A nanobody on the acetate CoA-transferase YdiF

An arginine is the landmark of this site. It belongs to the target, acetate CoA-transferase YdiF from a Clostridiales bacterium, and the starting nanobody meets it mainly through its first binding loop. All structures here are modelled, and every effect on binding is a prediction drawn from those models, not a measurement. Residues are numbered sequentially along each chain.

Target sequence: MAQQFDFYDGGGIKTCFMGGYEVDRYGNVNAHVVNKRFAGIGGFANITTATPNVVFCMTFTAIGLAAERNDGGIKIAHEGKTPKFKPEIEAISFSAKHARLRGQRVLYVTERCVFELGEQGLELMEVYPGIDLNRDILERLDFMPGIRPGIE
Starting nanobody, the first parent sequence: QVQLVESGGRLVQTGGSLRLSCAASGDTSSIFLMGWFRQAPGKEREFVAAILWSGGSTYYADSVAGRFTISRDNAKNTVALQMNSLKPEDTAIYYCAALVINTDYGYKQYWGQGTQVTVSS

Predicted complex (target, then binder):
Amino acid sequence: MAQQFDFYDGGGIKTCFMGGYEVDRYGNVNAHVVNKRFAGIGGFANITTATPNVVFCMTFTAIGLAAERNDGGIKIAHEGKTPKFKPEIEAISFSAKHARLRGQRVLYVTERCVFELGEQGLELMEVYPGIDLNRDILERLDFMPGIRPGIE
Amino acid sequence: QVQLVESGGRLVQTGGSLRLSCAASGDTSSIFLMGWFRQAPGKEREFVAAILWSGGSTYYADSVAGRFTISRDNAKNTVALQMNSLKPEDTAIYYCAALVINTDYGYKQYWGQGTQVTVSS
């Protein structure tokens, strides 16, 4: 399955939705599959640099993650073993610095929360109903993200 | 696998309203986002609206903002598109799409078969 966005192609597209494998504290994204080459990287780069709003969709953790939705919100039934949000990543497919220079708005949407690219890196801007900020997000990170006032 | 089935497309008059529905079935527990896209004859498929499943944030194309409203029913795994103040340029096949989280790293895209909306003068 391709990670890149491939169903948006019209003049005037304001928002693209892309997959990501890893994100670091600065907001940089690795879009490569750990064990596969990312096919069509040129297409990924063209779309993500040409769009004023970029939404990266990914899980917060990987390998064994199970989340359930119910009336009280979302629950992490089984936590994934592998973090996808890390202090620093090696392979950068999408540069946070260049996105800021281009004036792009960048969101990182997971099953439990939303980060936005801020001036200093990742800023937590939404925590979904049912998710505990400390237990399910902050204690799972090896870095401290920015936190928007009034997040709770 | 996820299956998407759209319904509600039909002929309506300019200025009219129409509600589209899309039901998701199969392995729906990891649906991340659902949305609507449309394609008019001889044109490229274009984004219409999307809703993030867990947080409920919505996104709209400029051409439909203020006229269309996307909503969801998590219990039924259904997304709806309320289309008001319809114009002839809204004539298209409307496709439902879903992004489903792949726990190994990434996501998969699923598309419905489409439902025709025709707006007459």
């Amino acid at each position: 399955m391709a990670q890149q966005f491939d169903f948006y192609d019209g003049g005037g597209i304001k928002t693209c939705f892309m997959g990501g494998y890893e994100v670091d504290r600065y907001g940089n994204v690795n879009a490569h599959v750990v064990n596969k080459r990312f096919a069509g990287i040129g297409g990924f780069a063209n779309i993500t640099t040409a769009t004023p709003n970029v939404v990266f969709c990914m899980t917060f953790t990987a390998i064994g993650l199970a989340a359930e939705r119910n009336d009280g919100g979302i629950k992490i039934a089984h936590e994934g073993k592998t973090p996808k949000f890390k202090p620093e990543i090696e392979a950068i497919s999408f540069s946070a610095k260049h996105a800021r220079l281009r004036g792009q708005r960048v969101l990182y949407v997971t099953e439990r929360c939303v980060f936005e690219l801020g001036e200093q890196g990742l800023e937590l801007m939404e925590v979904y109903p049912g998710i505990d900020l400390n237990r399910d997000i902050l204690e799972r990170l090896d870095f401290m993200p920015g936190i928007r006032p009034g997040i709770e | 696998q996820v299956q998407l089935v759209e319904s509600g497309g039909r002929l309506v008059q300019t200025g009219g309203s129409l509600r589209l529905s899309c039901a998701a079935s199969g392995d729906t527990s990891s649906i991340f986002l659902m949305g609507w896209f449309r394609q008019a004859p001889g044109k490229e498929r274009e984004f219409v609206a999307a809703i993030l499943w867990s947080g409920g944030s919505t996104y709209y194309a400029d051409s439909v903002a203020g006229r269309f409203t996307i909503s969801r029913d998590n219990a039924k795994n259904t997304v709806a598109l309320q289309m008001n103040s319809l114009k002839p340029e809204d004539t298209a096949i409307y496709y439902c799409a879903a992004l489903v989280i792949n726990t190994d790293y990434g996501y998969k895209q699923y598309w419905g078969q489409g439902t025709q909306v025709t707006v007459s003068s």

Q: What does the starting interface look like?
A: The landmark is the target's Arg69. Backbone hydrogen bonds reach it from the binder's Thr28, Ser29 and Ile31 in CDR1, and the binder's Trp53 in CDR2 lies against it. Nearby is a greasy surface containing the target's Phe17, Cys57, Met58, Leu107 and Val109, met by binder residues such as Phe32, Leu33, Leu52 and Leu99. At the edge, the binder's Asp62 forms a salt bridge with the target's Lys14.

Q: Characterise the effect on binding of a mutant with three replacements in the binder: serine 54 to arginine (CDR2), leucine 99 to phenylalanine and tyrosine 105 to alanine (both CDR3).
A: Binding is predicted to suffer badly, and the parent sequence stays as it was. In the parent, Ser54 touches the target's Tyr128, Leu99 sits on Cys57, and Tyr105 covers Tyr21 and Ala62. The mutant gives no trustworthy placement, so its new contacts cannot be read. Alanine lacks the ring of Tyr105, which may contribute, but the three replacements cannot be separated.

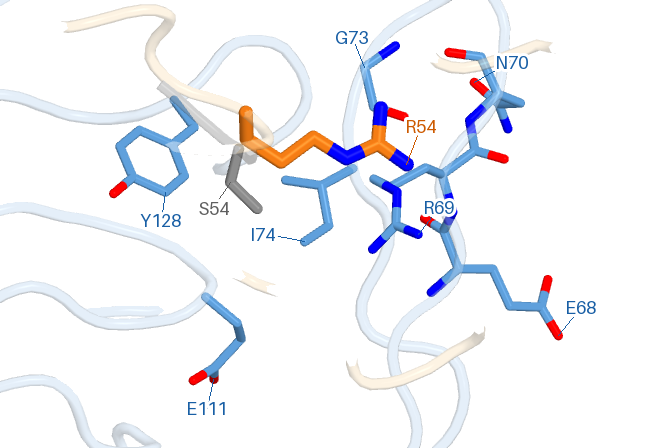
Serine 54 to arginine, laid onto the earlier design's pose, near the target's Glu68, Arg69 and Tyr128; the old side chain is gray, the new one orange and the target's residues blue. These views use one predicted model apiece and draw its polar contacts as dashes; a bond that most other predictions lack is treated as absent in the text.

Q: Is the tyrosine 59 to phenylalanine mutant, in CDR2 of the binder, predicted to strengthen or weaken binding to the target?
A: Predicted to strengthen it, so Phe59 is carried forward. Tyr59 rests on the target's Leu107 alone, whereas Phe59 reaches Phe17, Val55 and Leu107. This is a single replacement, so the gain belongs to it. The likely reason is polarity: phenylalanine keeps the ring but drops the hydroxyl, which suits a nonpolar patch.

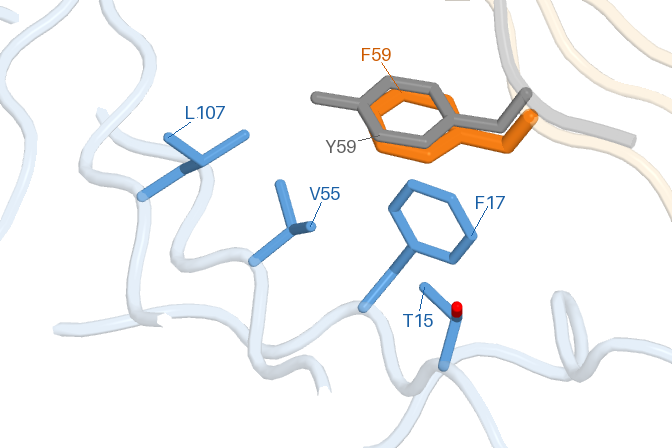
Tyrosine 59 to phenylalanine beside the target's Thr15, Phe17, Val55 and Leu107.

Q: Is complex formation with the target favoured or disfavoured by tyrosine 107 to arginine, in CDR3 of the binder?
A: Neither; formation is predicted to be about as likely as before, and the parent sequence keeps Tyr107. That tyrosine lies against the target's Phe5 and Gly19, and its side chain hydrogen-bonds to the backbone of Gly20 and Cys57. Arg107 gives up those bonds and touches Gln3 and Gly19 instead. Elsewhere, the binder's Asp62 gains packing against the target's Lys14, which may help offset the loss.

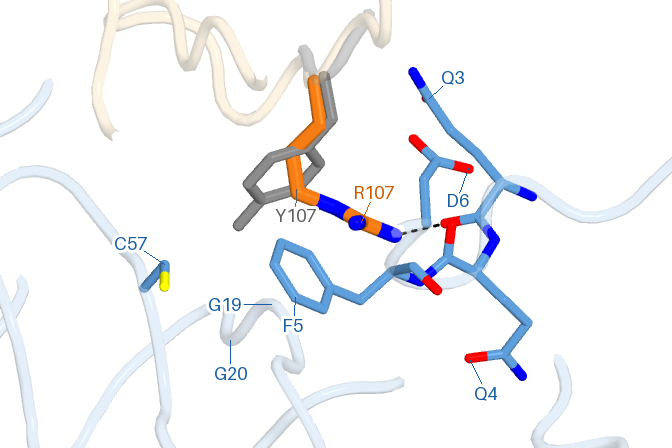
Tyrosine 107 to arginine near the target's Gln3, Phe5, Gly19, Gly20 and Cys57.

Q: Characterise the effect on binding of two replacements in the binder made together, serine 29 to glutamine (CDR1) and serine 57 to tryptophan (CDR2).
A: Binding is predicted to improve, and both are carried forward. Ser29 has little contact with the target's Arg69 in this parent, while Gln29 makes a backbone hydrogen bond to it. Ser57 only grazes Glu126, while Trp57 covers Leu107 and Val114. A large aromatic surface plausibly suits those nonpolar residues, though the two replacements share the credit. The binder's Ser54 also gains a hydrogen bond to Arg69, and Tyr107 loses its bond to the backbone of Cys57.

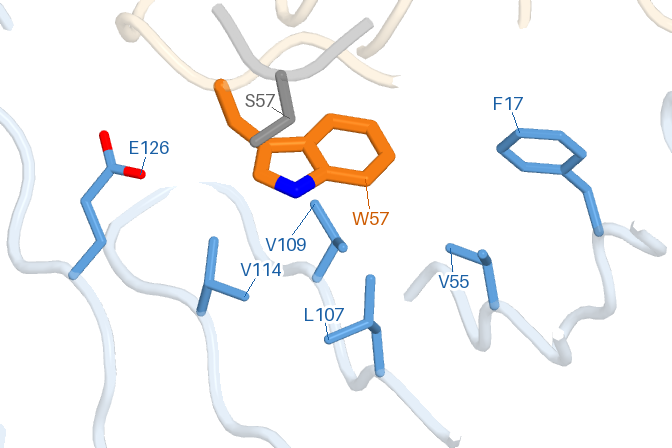
Serine 57 to tryptophan beside the target's Leu107, Val114 and Glu126.

Q: Is the phenylalanine 32 to tyrosine mutant, in CDR1 of the binder, predicted to strengthen or weaken binding to the target?
A: Predicted to weaken it, so Phe32 stays. On paper the new residue does more. Phe32 lies on the target's Thr110 and Glu111; Tyr32 also touches Cys57 and Val109, and its side chain hydrogen-bonds to the backbone of Met58, Val109 and Thr110. The one loss seen is the hydrogen bond from the binder's Ser54 to Arg69. The contacts do not properly explain this result, a reminder that more contacts need not mean a better prediction.

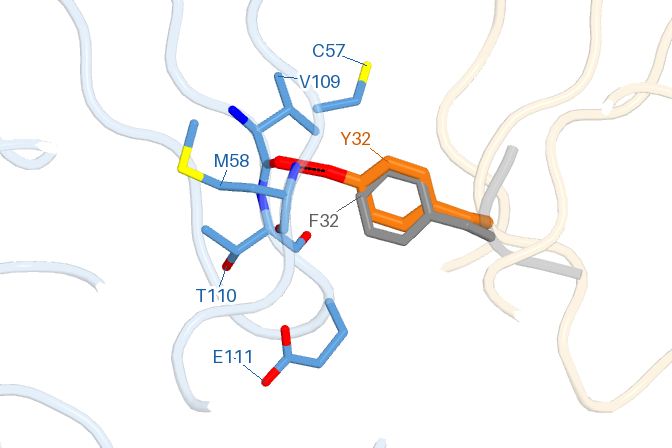
Phenylalanine 32 to tyrosine near the target's Cys57, Met58, Val109, Thr110 and Glu111.

Q: Is complex formation with the target favoured or disfavoured by leucine 33 to valine (CDR1) together with isoleucine 101 to valine (CDR3) in the binder?
A: Favoured, by prediction, and both valines are carried forward. Residue 33 rests on the target's Phe17 before and after, and residue 101 keeps Cys57 and Met58. The one listed gain is a backbone hydrogen bond from the binder's Thr28 to Arg69. Slightly smaller side chains may simply fit better here, but the contacts say little, and neither valine can be credited alone.

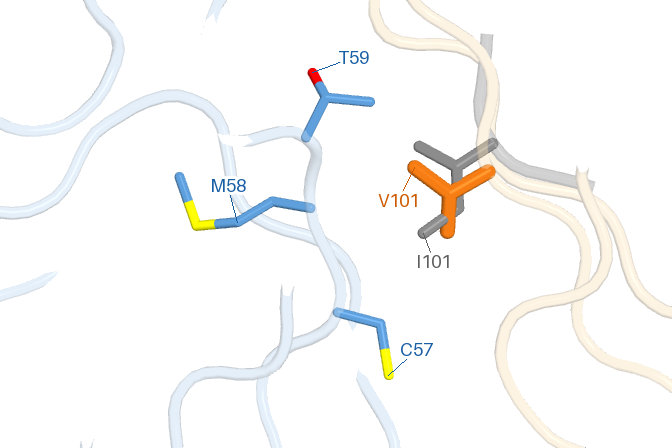
Isoleucine 101 to valine beside the target's Cys57, Met58 and Thr59.

Q: Characterise the effect on binding of three replacements in the binder: leucine 52 to isoleucine (CDR2), threonine 103 to proline and tyrosine 107 to arginine (both CDR3).
A: Binding is predicted to improve, and all three are carried forward. Ile52 stays on the target's Val109. Pro103 keeps Leu65 and adds Thr59. Arg107 keeps Met18 and Gly19, and its side chain now hydrogen-bonds to the backbone of Phe17. The binder's Ile31 regains its backbone bond to Arg69, Val33 reaches Phe7, and Ser54 bonds to Glu126. Arginine 107 made no difference alone in an earlier parent, so the gain may come from its partners or from the combination.

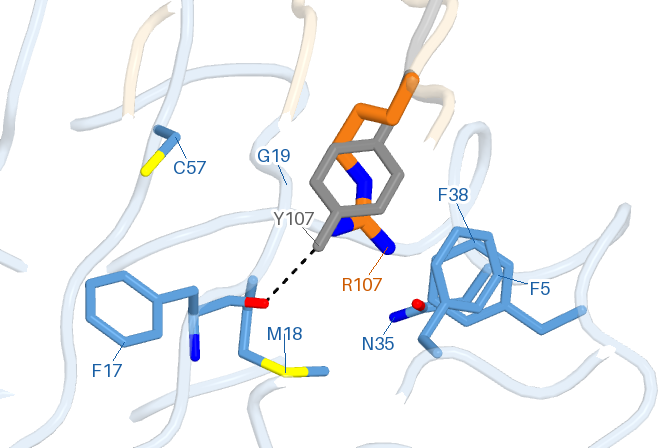
Tyrosine 107 to arginine near the target's Phe17, Met18, Gly19 and Cys57.

Q: Is a mutant carrying glycine 35 to leucine (CDR1), phenylalanine 59 to tyrosine (CDR2) and proline 103 to methionine (CDR3) in the binder predicted to strengthen or weaken binding to the target?
A: Predicted to weaken it greatly; the parent sequence is kept. Gly35 hardly meets the target, while Leu35 lies on Phe7 and Phe17. Yet the binder's Val33 loses Phe7, and its Phe37 and Trp111 lose Asp6, perhaps because the added bulk at 35 disturbs its neighbours. Tyr59 no longer touches Leu107. Met103 keeps Thr59 and Leu65. The share of each replacement is unknown.

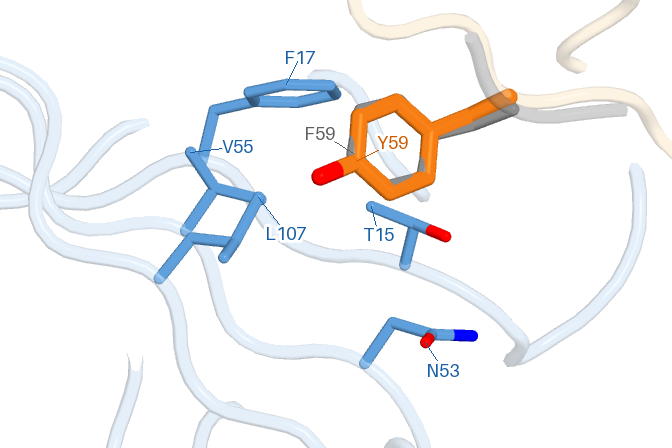
Phenylalanine 59 to tyrosine beside the target's Thr15, Phe17, Val55 and Leu107.

Q: Is complex formation with the target favoured or disfavoured by glycine 35 to lysine (CDR1), isoleucine 52 to leucine and phenylalanine 59 to isoleucine (both CDR2) in the binder?
A: Disfavoured, by prediction, so none is kept. The binder settles differently on the target. Lys35 touches Phe17, but the binder's Val33 and Phe37 lose Phe7, and Phe37 also loses Asp6. Leu52 still meets Val109. Ile59 makes only faint contact where Phe59 covers Thr15, Phe17, Val55 and Leu107; having no aromatic ring, it may fill that patch less well.

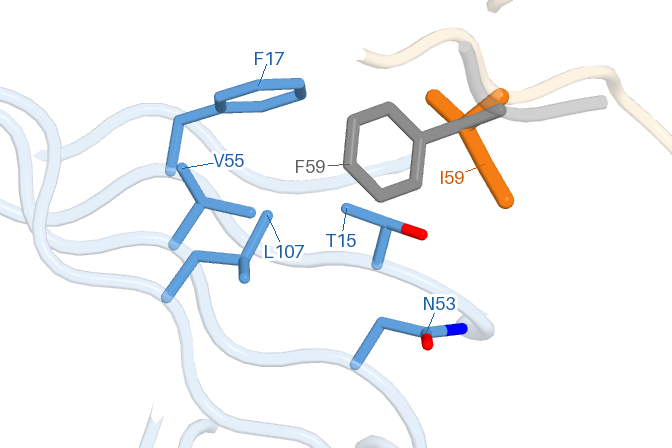
Phenylalanine 59 to isoleucine near the target's Thr15, Phe17, Val55 and Leu107.

Q: Characterise the effect on binding of glycine 35 to tyrosine (CDR1) with glutamine 109 to tryptophan (CDR3) in the binder.
A: Binding is predicted to suffer, and the parent sequence is unchanged. Tyr35 gains the target's Phe17, but Trp109 hardly touches Asp6, where Gln109 rests on Phe7. The pose moves, and the binder's Val33 and Phe37 again lose Phe7. Two bulky rings may be too much for this corner, though the pair cannot be split.

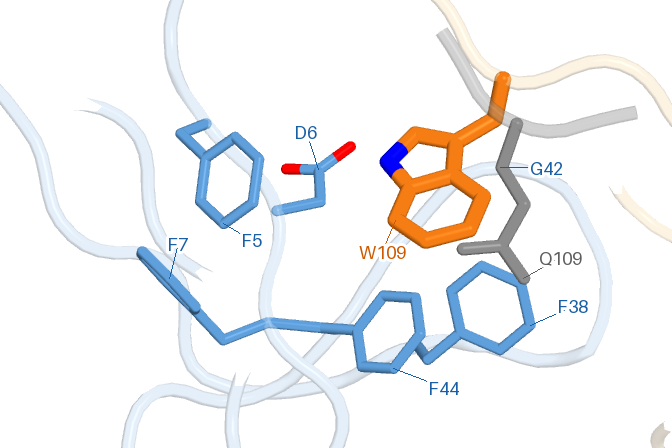
Glutamine 109 to tryptophan near the target's Phe5, Asp6 and Phe7.

Q: Is a mutant with isoleucine 52 to leucine and phenylalanine 59 to arginine, both in CDR2 of the binder, predicted to strengthen or weaken binding to the target?
A: Predicted to weaken it greatly; Ile52 and Phe59 remain. Leu52 holds Val109 and adds Tyr128. Arg59 abandons the nonpolar patch and comes close to the target's Arg105, so repulsion between like charges is a probable part of the cost. The pose shifts, and the binder's Val33 loses Phe17 while Phe32 loses Val109.

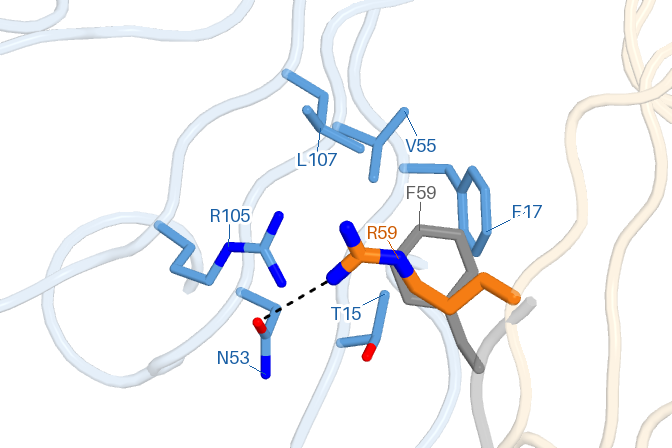
Phenylalanine 59 to arginine near the target's Phe17, Val55, Arg105 and Leu107.

Q: Is complex formation with the target favoured or disfavoured by phenylalanine 32 to glutamate (CDR1), phenylalanine 59 to tyrosine (CDR2) and arginine 107 to tyrosine (CDR3) in the binder?
A: Strongly disfavoured, by prediction, and the parent sequence stands. No dependable pose emerges, so the new contacts are unknown. In the parent, Phe32 covers the target's Cys57, Met58, Val109, Thr110 and Glu111. A negative charge there would sit poorly among nonpolar residues and near Glu111, a plausible but unisolated cause.

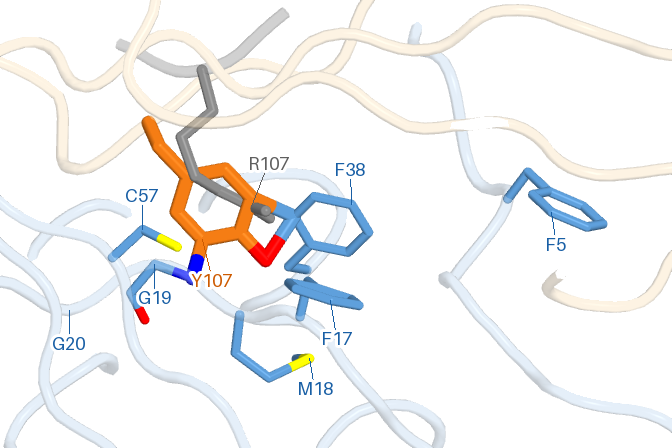
Arginine 107 to tyrosine near the target's Phe17, Met18, Gly19 and Cys57.

Q: Characterise the effect on binding of serine 30 to glutamine (CDR1), serine 54 to histidine (CDR2) and proline 103 to isoleucine (CDR3) in the binder.
A: Binding is predicted to suffer, and all three are dropped. Ser30 barely meets Arg69, and Gln30 finds no lasting contact. His54 touches Arg69, Ile74 and Tyr128 but loses the hydrogen bond Ser54 makes to Glu126. Ile103 keeps Thr59 and Leu65. The backbone bonds from the binder's Gln29 and Ile31 to Arg69 also vanish, which may matter most, whichever replacement is responsible.

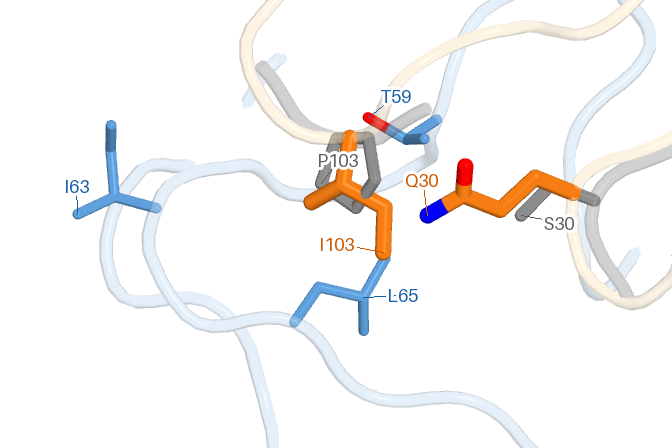
Proline 103 to isoleucine and serine 30 to glutamine, with the target's Thr59, Ile63 and Leu65.

Q: Is a mutant with tryptophan 57 to leucine (CDR2) and proline 103 to histidine (CDR3) in the binder predicted to strengthen or weaken binding to the target?
A: Predicted to weaken it, so Trp57 and Pro103 stay. Trp57 spans the target's Arg105, Leu107, Val114 and Met125 and hydrogen-bonds to Glu126; Leu57 only brushes Leu107. His103 gains hydrogen bonds with Ile63 and Gly64 and keeps Leu65, but loses Thr59. The pose shifts. Leucine's smaller surface is a likely factor, not a proven one.

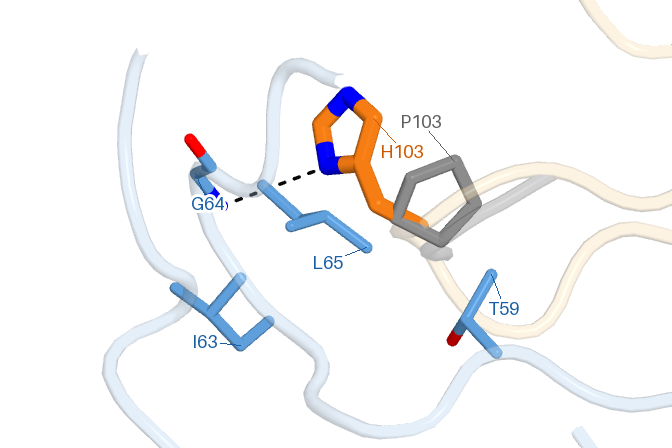
Proline 103 to histidine near the target's Thr59, Ile63, Gly64 and Leu65.

Q: Is complex formation with the target favoured or disfavoured by glutamine 29 to serine (CDR1), tryptophan 53 to threonine (CDR2) and arginine 107 to histidine (CDR3) in the binder?
A: Disfavoured, by prediction, and the parent sequence is retained. Gln29 and Trp53 both lie against the target's Arg69; Ser29 and Thr53 scarcely reach it, probably because they are smaller. His107 swaps the bond to the backbone of Phe17 for one to Cys57 and loses Met18. The binder's Thr28 also loses its backbone bond to Arg69. The three effects remain entangled.

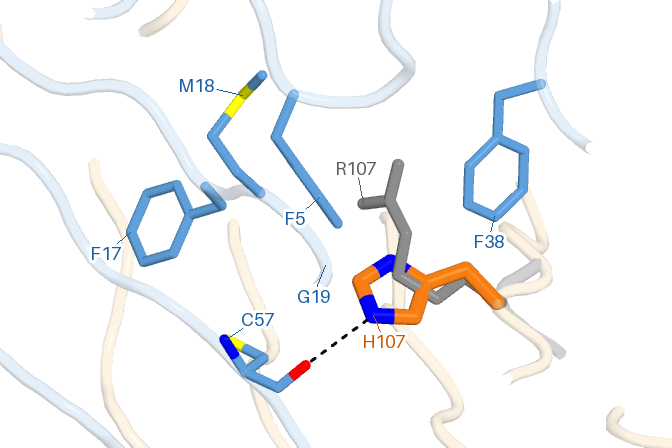
Arginine 107 to histidine near the target's Phe17, Met18, Gly19 and Cys57.

Q: Which design is the overall best?
A: It is the parent sequence that includes Gln29, Val33, Ile52, Trp57, Phe59, Val101, Pro103 and Arg107, and it is predicted to bind far better than the start.
Best design: QVQLVESGGRLVQTGGSLRLSCAASGDTQSIFVMGWFRQAPGKEREFVAAIIWSGGWTFYADSVAGRFTISRDNAKNTVALQMNSLKPEDTAIYYCAALVVNPDYGRKQYWGQGTQVTVSS

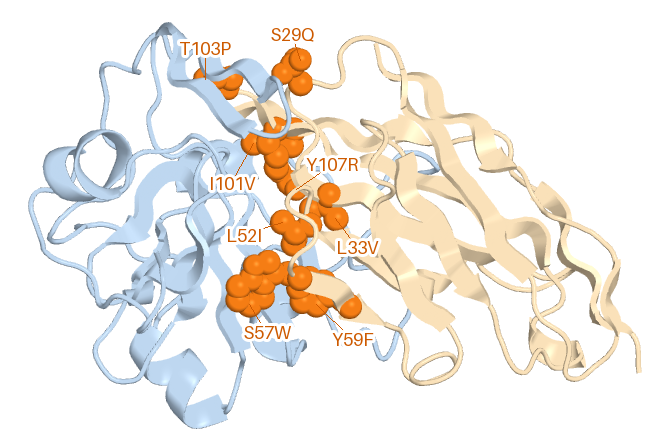
The whole final complex, with the target pale blue, the binder pale orange and the side chains that differ from the start as orange spheres.

Q: What does this target want from a binder?
A: The predictions favor an aromatic, nonpolar side chain at binder position 59, over the target's Phe17, Val55 and Leu107. Phenylalanine beat tyrosine there in a direct test, and isoleucine and arginine appeared only in weaker mutants. Position 32 also favors phenylalanine: tyrosine lost when tested alone, despite extra hydrogen bonds.

Other lessons are less certain, because replacements came together. Tryptophan at 57 seems to suit the strip from Leu107 to Glu126. Arg69 appears well served by CDR1 backbone bonds, with Gln29 and Trp53 beside it. Small or compact nonpolar residues suit 33, 52, 101 and 103. Position 107 is more tolerant, since tyrosine and arginine tied in the one direct comparison.

What to avoid is charge in the nonpolar patches at 32 and 59, especially a positive one near Arg105. Bulk at position 35 is also best avoided: leucine, lysine and tyrosine each came with lost contacts to Phe7 and Asp6, though never as the only replacement.